The starting design was an antibody Fv modelled against a MarR family transcriptional regulator from Burkholderiaceae, possibly a single domain of it. Its affinity and that of every variant were never measured; all structures and outcomes here are predictions.

Target: MDDFFSARTGHRVSETQQDSFHTMPVSELSAKQQMVMDCFDSPETLLAREDISARTNLKLSSVCGRARELLDAERLAKRGTRKCTATGKSQELLGLPVA

Starting design: VH: EVQLQQFGAELVKPGASVKISCKASGYTFTSRDMDWVKQSHGKSLEWIGDINLRHGQPVYNQKFKGKATLTVDKSSSTAYMELRSLTSEDTAIYYCARYSGDSSYHWGQGTSVTVSS VL: DIVMTQSPSSLSVSAGEKVTMSCKSSQSLLLSDDGKNYVAWYQQKPGQPPKLLISGASTRESGVPDRFTGSGSGTDFTLTISSVQAEDLAVYYCQNRLTYPRTFGAGTKLELK

This is the structural model for those sequences.
């Protein structure tokens, strides 16, 4: 099932704030958005933004911008948190939307 | 079906380098990561790192930084690992592995690297 | 790095017997937000590469016989073979799939008497 709305069932979908950028068909990814999406090779892949930065060699600020866009488009989903072993701080994890 | 083709055996001298290959077939050589894993005799499996097959950016286990270099050649659908400054501790079987599009995880047959004394 | 500790290191059993092997992680591999455990089990027969048996601690991969069952949560995981067959002679590895590096256990070798 290719239901992009299921990725948002765990969020407050009553927050209907859609950026006009994200109303376009999913086939219109930018090159940097595609580089970020390429990091997610299975439903089990969970990456913090810092992990995505390391895997793409994009600056962290660029990854953050692309991640927000892809979250808004429901191409990615927030999948929880994980403690960073190096810093001890919680990191938000991104992954493919799951039903 | 995804298949990962690795070739046989490499006998090399200490201090040399070796470059081993992993050729993917059965799917487009695409955005999926390729993992590399070391298996020493009498020891467990060790994750070396992975490399994205589309943009070629590797990520390494810190233990293997400076030892291993991961690259890809998209035109031949082939991932490579180069091991440098070989010692007897590098004698092992080296596997490539990756997810297929249906979440199956496939392993190559492995390349045996023997560093002669 | 998360340490994966497997026990026992080897087992010797007769065909048809039930076997259970343990894998313990130094940190929880349960992601509370989705309720999933990020652990894989692999089978490696002599002279062959590893083969994925179980993902998500308990999900059998396609083609894996029903006699293989993965269970456990958090830091404690178990692979059970309900009735061992001759073809099950192998080393079994667990792997952390939650964090990097993707660490493996040292393996449990299954031998038949």
């Amino acid at each position: 099932m290719d239901d992009f709305f299921s990725a948002r069932t765990g969020h407050r979908v009553s927050e209907t704030q859609q950026d006009s950028f994200h109303t376009m068909p999913v086939s219109e990814l930018s090159a940097k958005q595609q580089m970020v999406m390429d990091c997610f090779d299975s439903p089990e892949t969970l990456l913090a933004r810092e992990d995505i930065s390391a895997r793409t060699n994009l600056k962290l600020s660029s990854v953050c911008g692309r991640a927000r866009e892809l979250l808004d488009a429901e191409r990615l989903a927030k999948r929880g948190t994980r403690k960073c072993t190096a810093t001890g701080k919680s990191q938000e994890l991104l992954g493919l939307p799951v039903a | 079906e995804v298949q990962l083709q690795q070739f046989g055996a490499e006998l090399v001298k200490p201090g040399a380098s070796v470059k081993i290959s992993c050729k993917a077939s059965g799917y487009t050589f695409t955005s999926r990561d390729m993992d590399w894993v070391k298996q020493s005799h009498g020891k467990s499996l060790e994750w070396i790192g992975d490399i994205n097959l589309r943009h070629g950016q590797p990520v390494y286990n810190q233990k293997f930084k400076g030892k291993a270099t991961l690259t890809v050649d998209k035109s031949s659908s082939t991932a490579y690992m180069e091991l440098r400054s070989l010692t007897s501790e590098d004698t092992a079987i080296y596997y490539c592995a990756r997810y297929s599009g249906d979440s199956s995880y496939h392993w190559g047959q492995g390349t045996s690297v023997t560093v002669s004394s | 790095d998360i340490v994966m500790t497997q026990s026992p290191s080897s087992l010797s059993v007769s065909a048809g017997e039930k076997v259970t092997m343990s894998c313990k992680s130094s940190q929880s591999l349960l992601l509370s937000d989705d309720g999933k455990n990020y652990v894989a089990w692999y089978q490696q027969k002599p002279g062959q590469p590893p083969k994925l048996l179980i993902s998500g601690a308990s999900t059998r991969e396609s083609g894996v016989p029903d006699r293989f069952t993965g269970s456990g949560s958090g830091t404690d995981f178990t692979l059970t073979i309900s009735s061992v067959q001759a073809e099950d002679l192998a080393v079994y590895y667990c792997q952390n799939r939650l964090t990097y590096p993707r660490t493996f256990g040292a393996g449990t070798k299954l031998e038949l008497k």

Residues are numbered sequentially along each chain. Heavy Asp33 and Asp50 formed salt bridges with the target's helical Arg55, which light Tyr100 also hydrogen-bonded, and heavy Arg54 paired with target Asp38 on another helix. Heavy Arg32 and Tyr99 and light Tyr38 met the target loop spanning Asp41 to Leu47. Light CDR-L1 reached a target strand, where light Asp34 paired with Arg79.

## Variant 1

Light Tyr38 to Val in CDR-L1, with light Ser55 to Thr in the framework, ranked lower than the starting design. Light Tyr38 had rested against target Glu44 and Leu46 and hydrogen-bonded to Arg79, whereas light Ser55 only grazed Glu44. The variant could not be placed reliably, perhaps because valine lacks tyrosine's reach and hydroxyl.

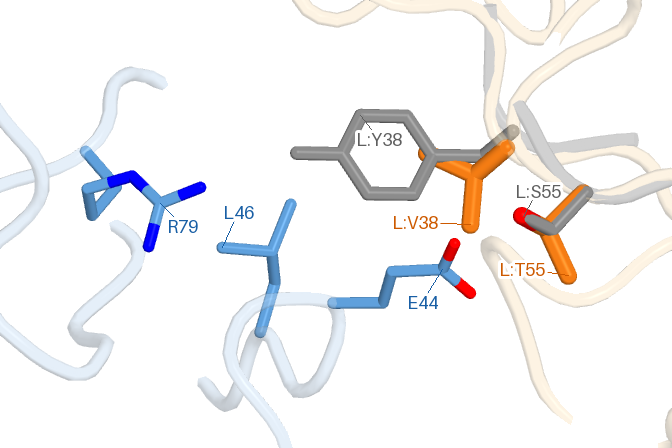
Light Tyr38 to Val and Ser55 to Thr, overlaid on the earlier pose near target Glu44, Leu46 and Arg79, with old side chains gray, new ones orange and target residues blue. The close-ups each come from a single predicted structure, whose polar contacts are dashed; some don't hold up in repeat predictions, and the text doesn't count them.

## Variant 2

Predicted affinity decreased with heavy Arg54 to Lys and Val59 to Ile in CDR-H2, plus light Asp34 to Tyr. The original residues had contacted target Asp38, Arg55 and Arg79, respectively. The heavy substitutions were conservative, but tyrosine could not preserve the salt bridge to Arg79. No dependable pose emerged to separate their effects.

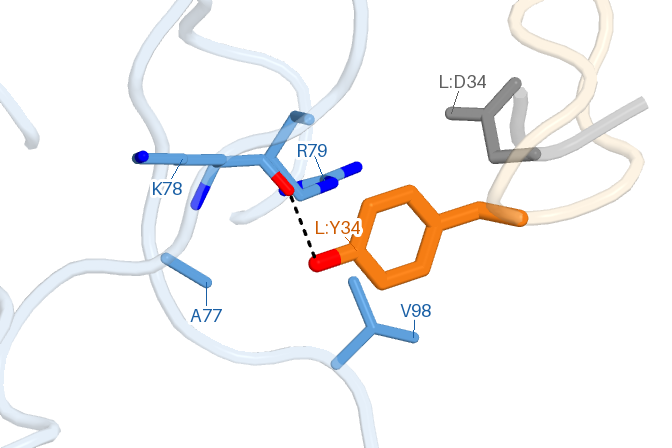
Light Asp34 to Tyr beside target Ala77, Lys78, Arg79 and Val98.

## Variant 3

Heavy His55 to Arg in CDR-H2, together with light Tyr38 to Leu, was disfavored by the calculation. The histidine had lightly touched target Met35 and Arg55, so arginine may have brought like charges together. Leucine could not supply light Tyr38's hydrogen bond to target Arg79. The binding mode was uncertain.

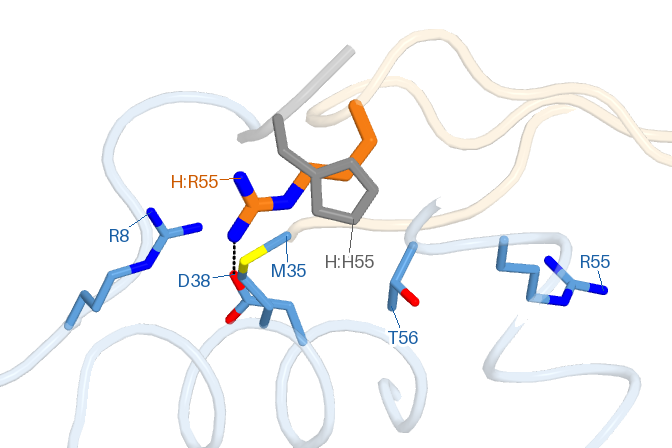
Heavy His55 to Arg with target Arg8, Met35, Asp38, Arg55 and Thr56.

## Variant 4

Combining heavy Arg32 to Tyr (CDR-H1) and Tyr99 to Ala (CDR-H3) with light Leu31 to Ala and Asp34 to Asn (CDR-L1) gave a poorer predicted binder. Heavy Arg32 had hydrogen-bonded to the target Asp41 backbone and heavy Tyr99 to Glu44, while light Leu31 was peripheral. Losing the heavy Tyr99 ring and the charge facing target Arg79 plausibly contributed, though the pose was unresolved.

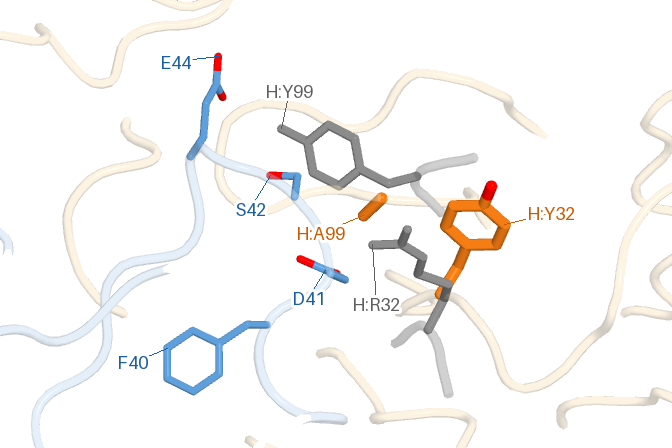
Heavy Arg32 to Tyr and Tyr99 to Ala, overlaid on the earlier pose near target Phe40, Asp41, Ser42 and Glu44.

## Variant 5

Heavy Asp33 to Ser in CDR-H1 and Ser103 to Gly in CDR-H3 together ranked higher, becoming the best design so far. Heavy Asp33 had paired with target Arg55 but also sat close to the like-charged Asp41; serine merely brushed Asp38 and Asp41. Relieving that repulsion may have outweighed losing the salt bridge and heavy Asn52's hydrogen bond to the target Asp38 backbone. Heavy position 103 had no lasting contact either way, but an indirect effect remained possible.

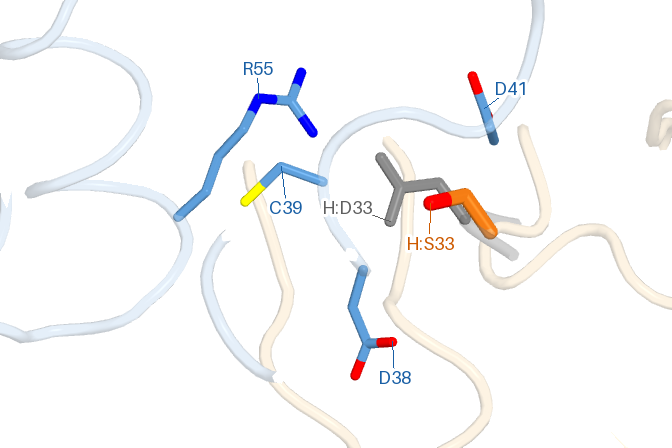
Heavy Asp33 to Ser among target Asp38, Cys39, Asp41 and Arg55.

## Variant 6

With heavy Arg54 to Gly and Tyr99 to Asn, and light Leu98 to Gln and Thr99 to Tyr in CDR-L3, the variant was expected to be a weaker binder. It adopted a different pose, losing the salt bridge to target Asp38 and the contact with Ser42. Both light positions left target Arg82: the glutamine hydrogen-bonded to target Thr56 and Asn57, and the tyrosine skimmed Met35. These contacts apparently did not compensate.

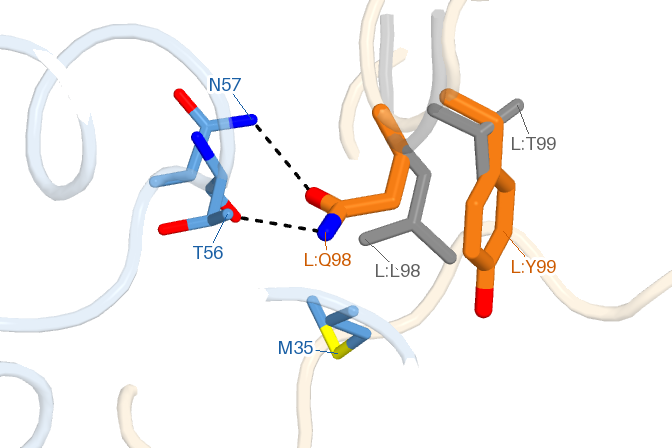
Light Leu98 to Gln and Thr99 to Tyr near target Met35, Thr56 and Asn57, with the old binder laid onto the new pose.

## Variant 7

Heavy Asp50 to Val and Arg54 to His in CDR-H2, with light Asp33 to Gly and Leu98 to Phe, decreased predicted affinity. The heavy chain's salt bridges to target Arg55 and Asp38 disappeared, and the pose changed. The new light Gly33 and Phe98 hydrogen-bonded through their backbones to target Arg82 and Arg55, seemingly a poor exchange for the charge pairs.

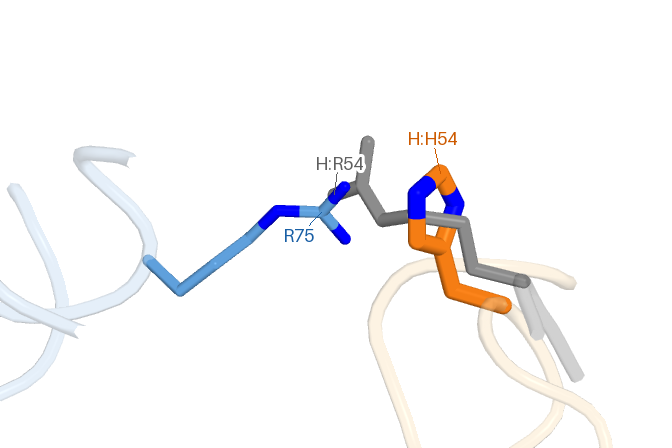
Heavy Arg54 to His near target Arg75, with the old binder laid onto the new pose.

## Variant 8

The calculation strongly disfavored heavy Ser31 to Ala (CDR-H1) combined with light Arg97 to His and Tyr100 to Met (CDR-L3). Heavy Ser31 had no persistent contact, but light Arg97 had paired with target Glu44, and light Tyr100 had lain against Leu47 and hydrogen-bonded to Arg55. Histidine is mostly neutral and methionine has no hydroxyl, which may explain why no reliable pose was found.

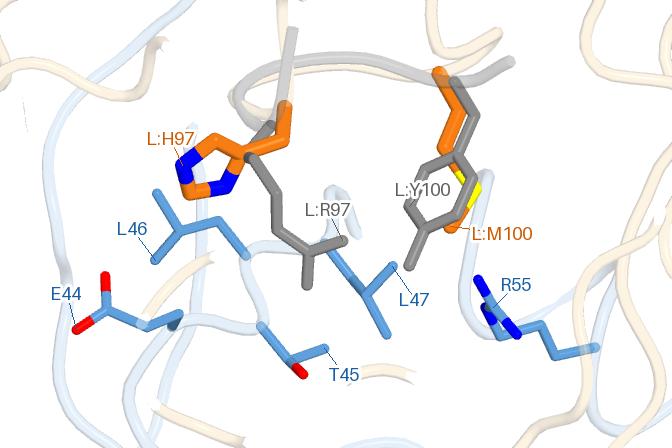
Light Tyr100 to Met and Arg97 to His beside target Glu44, Thr45, Leu46, Leu47 and Arg55.

## Variant 9

Heavy Arg32 to His, Ser33 to Glu and Gln57 to Asn (CDR-H2), plus light Leu31 to Gln, ranked far lower. Heavy Gln57 had leaned on target Arg55, and the other replaced residues made only glancing contacts. The pose was uncertain, but glutamate probably returned negative charge to a site flanked by target Asp38 and Asp41.

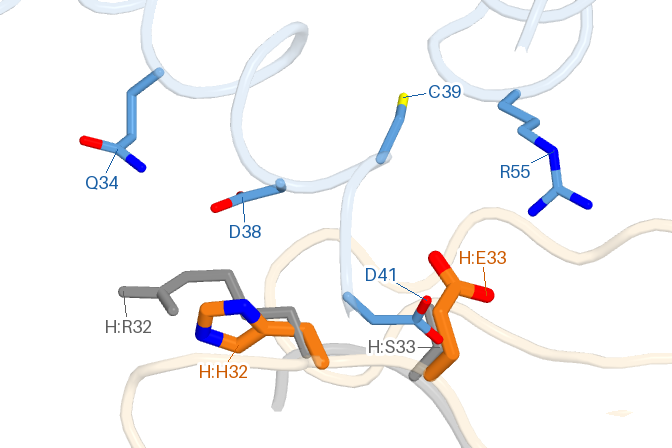
Heavy Ser33 to Glu and Arg32 to His, overlaid on the earlier pose near target Gln34, Asp38, Cys39, Asp41 and Arg55.

## Variant 10

Heavy Ser33 to Arg, Asp50 to Tyr and Tyr99 to Ile, with light Asp33 to Ser, produced a much poorer predicted binder. No trustworthy placement emerged. The substitutions removed heavy Asp50's charge and put a positive one near its partner, target Arg55, a likely source of repulsion. They also altered the side chains resting on target Ser42, Arg79 and Gly80.

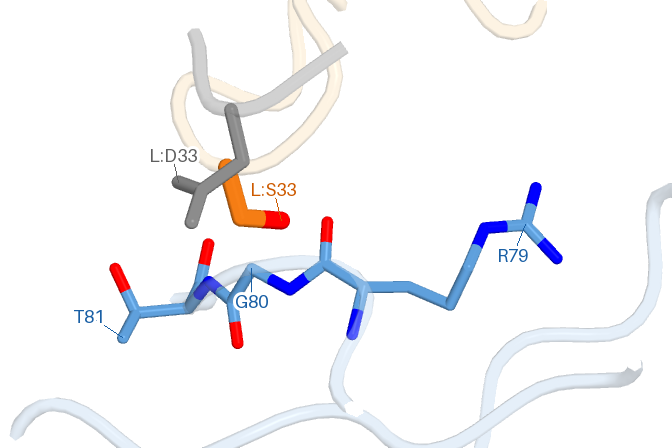
Light Asp33 to Ser, overlaid on the earlier pose near target Arg79, Gly80 and Thr81.

## Variant 11

Predicted affinity fell sharply with heavy Ser31 to Ala and light Leu31 to Gln, Asp33 to Glu and Tyr38 to Lys. The light residues had all bordered target Arg79. Glutamate kept the existing charge, whereas lysine replaced a hydrogen-bonding ring with a charge that could repel that arginine. Without a credible pose, the cause remained unassigned.

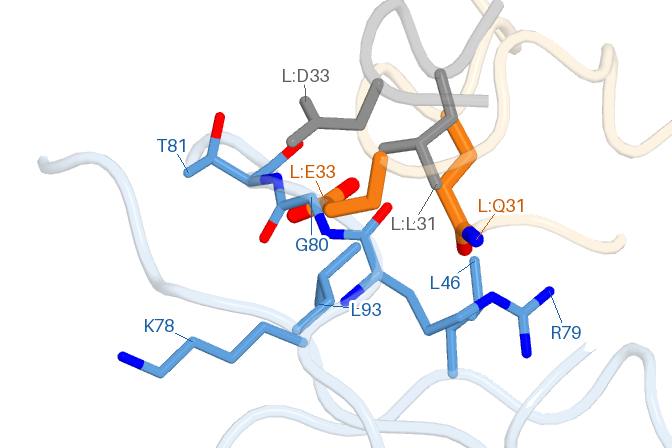
Light Asp33 to Glu and Leu31 to Gln, overlaid on the earlier pose near target Leu46, Lys78, Arg79, Gly80, Thr81 and Leu93.

## Variant 12

Heavy Gln57 to Asn with light Asp33 to Tyr ranked about level with the best design so far and was not kept. The shorter amide traded contact with target Arg55 for hydrogen bonds to the target's Arg55 and Thr56 backbone and to its Asn57. The tyrosine covered target Arg79 and Gly80, as aspartate had. The added hydrogen bonds brought no net gain.

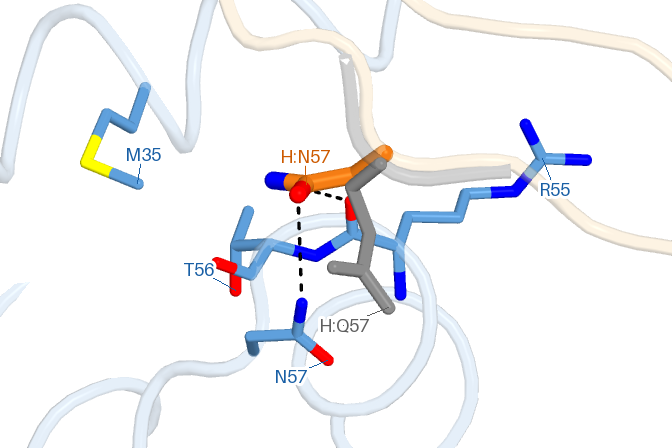
Heavy Gln57 to Asn near target Met35, Arg55, Thr56 and Asn57, with the old binder laid onto the new pose.

## Variant 13

Heavy Ser31 to Asn, alongside light Tyr38 to Lys, Arg97 to Asn and Tyr100 to Trp, was expected to bind far more weakly. The light residues had made polar contacts with target Arg79, Glu44 and Arg55, respectively. The variant had no well-defined pose, and keeping an aromatic ring at light position 100 did not rescue the combination.

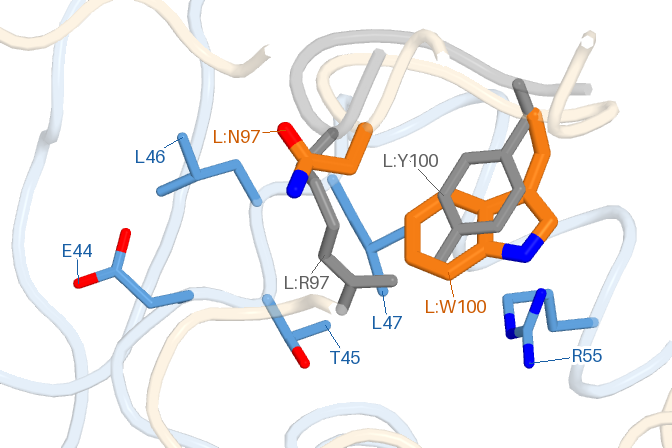
Light Tyr100 to Trp and Arg97 to Asn beside target Glu44, Thr45, Leu46, Leu47 and Arg55.

## Variant 14

Heavy Ser31 to Asp and His55 to Tyr, with light Asp33 to Tyr, increased predicted affinity and were carried forward. Light Tyr33 lay along target Lys78, Arg79 and Gly80 and hydrogen-bonded to the Lys78 backbone. Heavy Tyr55 extended its predecessor's contact with target Met35 to Asp38. Heavy Asp31 just reached target Asp41, to which heavy Ser33 gained a backbone hydrogen bond. Broader aromatic coverage may have helped, although light Tyr33 had brought no gain in variant 12.

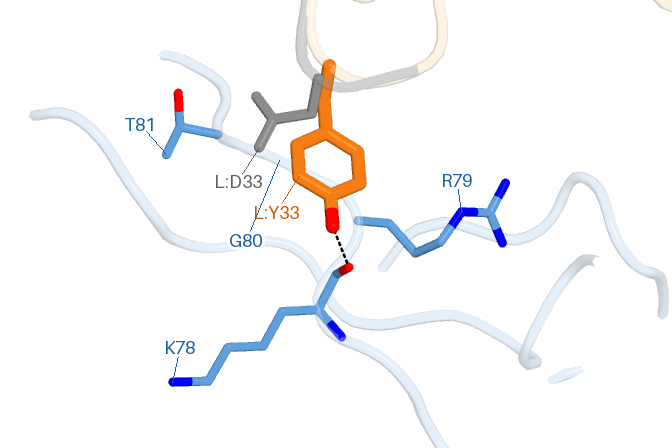
Light Asp33 to Tyr along target Lys78, Arg79, Gly80 and Thr81.

## Variant 15

Heavy Asn52 to Lys in CDR-H2 and light Tyr100 to Leu together ranked far lower. The asparagine had only grazed target Asp38, while the tyrosine had contacted Leu47 and hydrogen-bonded to Arg55. Leucine cannot form that bond, and the longer lysine may have fitted poorly. The model could not settle on a pose.

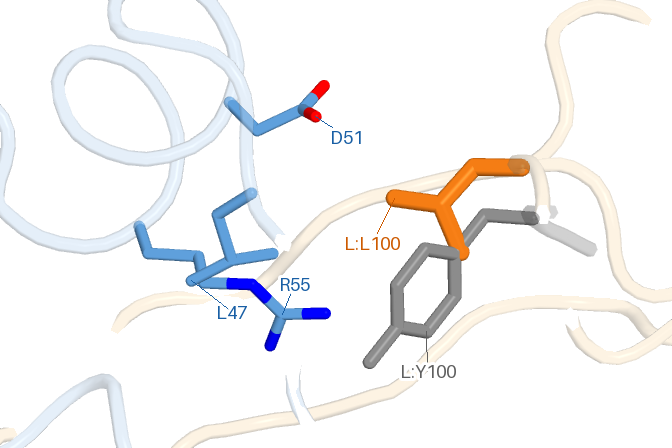
Light Tyr100 to Leu near target Leu47, Asp51 and Arg55.

## Variant 16

Heavy Arg54 to His with light Tyr33 to Arg was strongly disfavored by the calculation. Histidine lost the salt bridge to target Asp38. The new arginine kept the hydrogen bond to the target Lys78 backbone but covered less of the strand, whose basic residues may have repelled it. The pose shifted, and heavy Tyr99 lost contact with target Asp41.

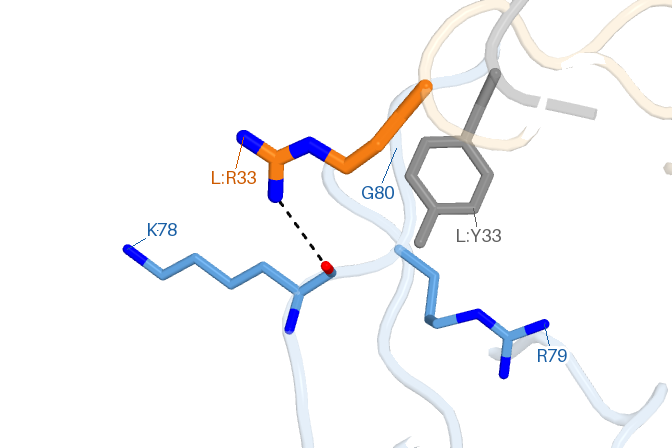
Light Tyr33 to Arg beside target Lys78, Arg79 and Gly80.

## Variant 17

Heavy Arg32 to His, Ser33 to Trp, Gln57 to Asn and Gly101 to Arg (CDR-H3) yielded a better predicted binder, which became the best design so far. Tryptophan lay against target Cys39, Asp41 and Arg55, added a hydrogen bond to the Asp38 backbone and kept serine's backbone bond to Asp41. Histidine hydrogen-bonded to target Asp41, where arginine had bonded the backbone. Asparagine bonded to the target's Arg55 backbone and Asn57, and heavy Arg101 made no stable contact. The large, uncharged indole plausibly suited this mixed-charge site, but it was never tested alone.

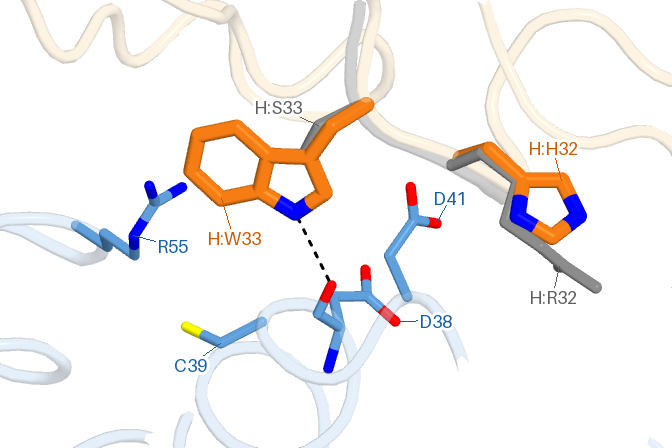
Heavy Ser33 to Trp and Arg32 to His among target Asp38, Cys39, Asp41 and Arg55.

## Variant 18

With heavy Asn52 to Lys and Asp102 to Ser (CDR-H3), plus light Val39 to Leu (CDR-L1), predicted affinity decreased greatly. Only the lysine engaged the target consistently, hydrogen-bonding to the Asp38 backbone. Heavy Trp33 lost its own bond to that backbone and heavy Tyr55 left target Met35, suggesting crowding. However, heavy Tyr99 gained a hydrogen bond to target Glu44 and light Leu31 settled against Arg79 and Gly80, so the contacts did not fully explain the drop.

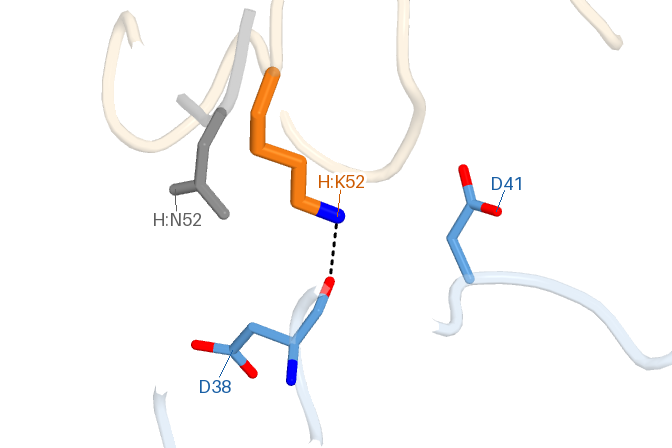
Heavy Asn52 to Lys near target Asp38 and Asp41.

## What the predictions favor

Variant 17 was the best overall, ranking far higher than the start, with a moderately confident predicted interface. It carried heavy Asp31, His32, Trp33, Tyr55, Asn57, Arg101 and Gly103, and light Tyr33.

Final design: VH: EVQLQQFGAELVKPGASVKISCKASGYTFTDHWMDWVKQSHGKSLEWIGDINLRYGNPVYNQKFKGKATLTVDKSSSTAYMELRSLTSEDTAIYYCARYSRDGSYHWGQGTSVTVSS VL: DIVMTQSPSSLSVSAGEKVTMSCKSSQSLLLSYDGKNYVAWYQQKPGQPPKLLISGASTRESGVPDRFTGSGSGTDFTLTISSVQAEDLAVYYCQNRLTYPRTFGAGTKLELK

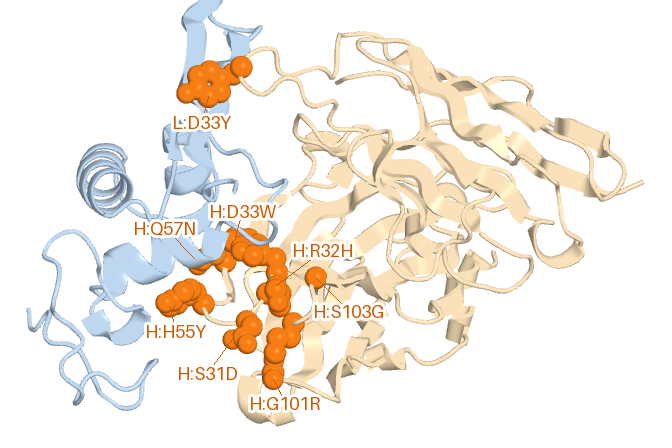
The final complex, with the target pale blue, the binder pale orange and side chains that differ from the start as orange spheres.

Because substitutions always came in groups, the preferences of single positions are inferred. The predictions favor complementary charges at heavy Asp50, heavy Arg54 and light Asp34, facing target Arg55, Asp38 and Arg79. They favor tyrosines, offering both a ring and a hydroxyl, at light 38 and 100 beside target Arg79 and Arg55, and at heavy 99 on the loop around target Ser42. Heavy 33 appears to need an uncharged side chain, with tryptophan spanning target Cys39, Asp41 and Arg55. Tyrosines at heavy 55 and light 33 fit the target's Met35 helix and Lys78 strand, while heavy His32 and Asn57 supply hydrogen bonds alongside.

The calculations argue against a charge at heavy 33, lysine at heavy 52, positive residues facing target Arg79, and any loss of those salt bridges or of the original interface tyrosines.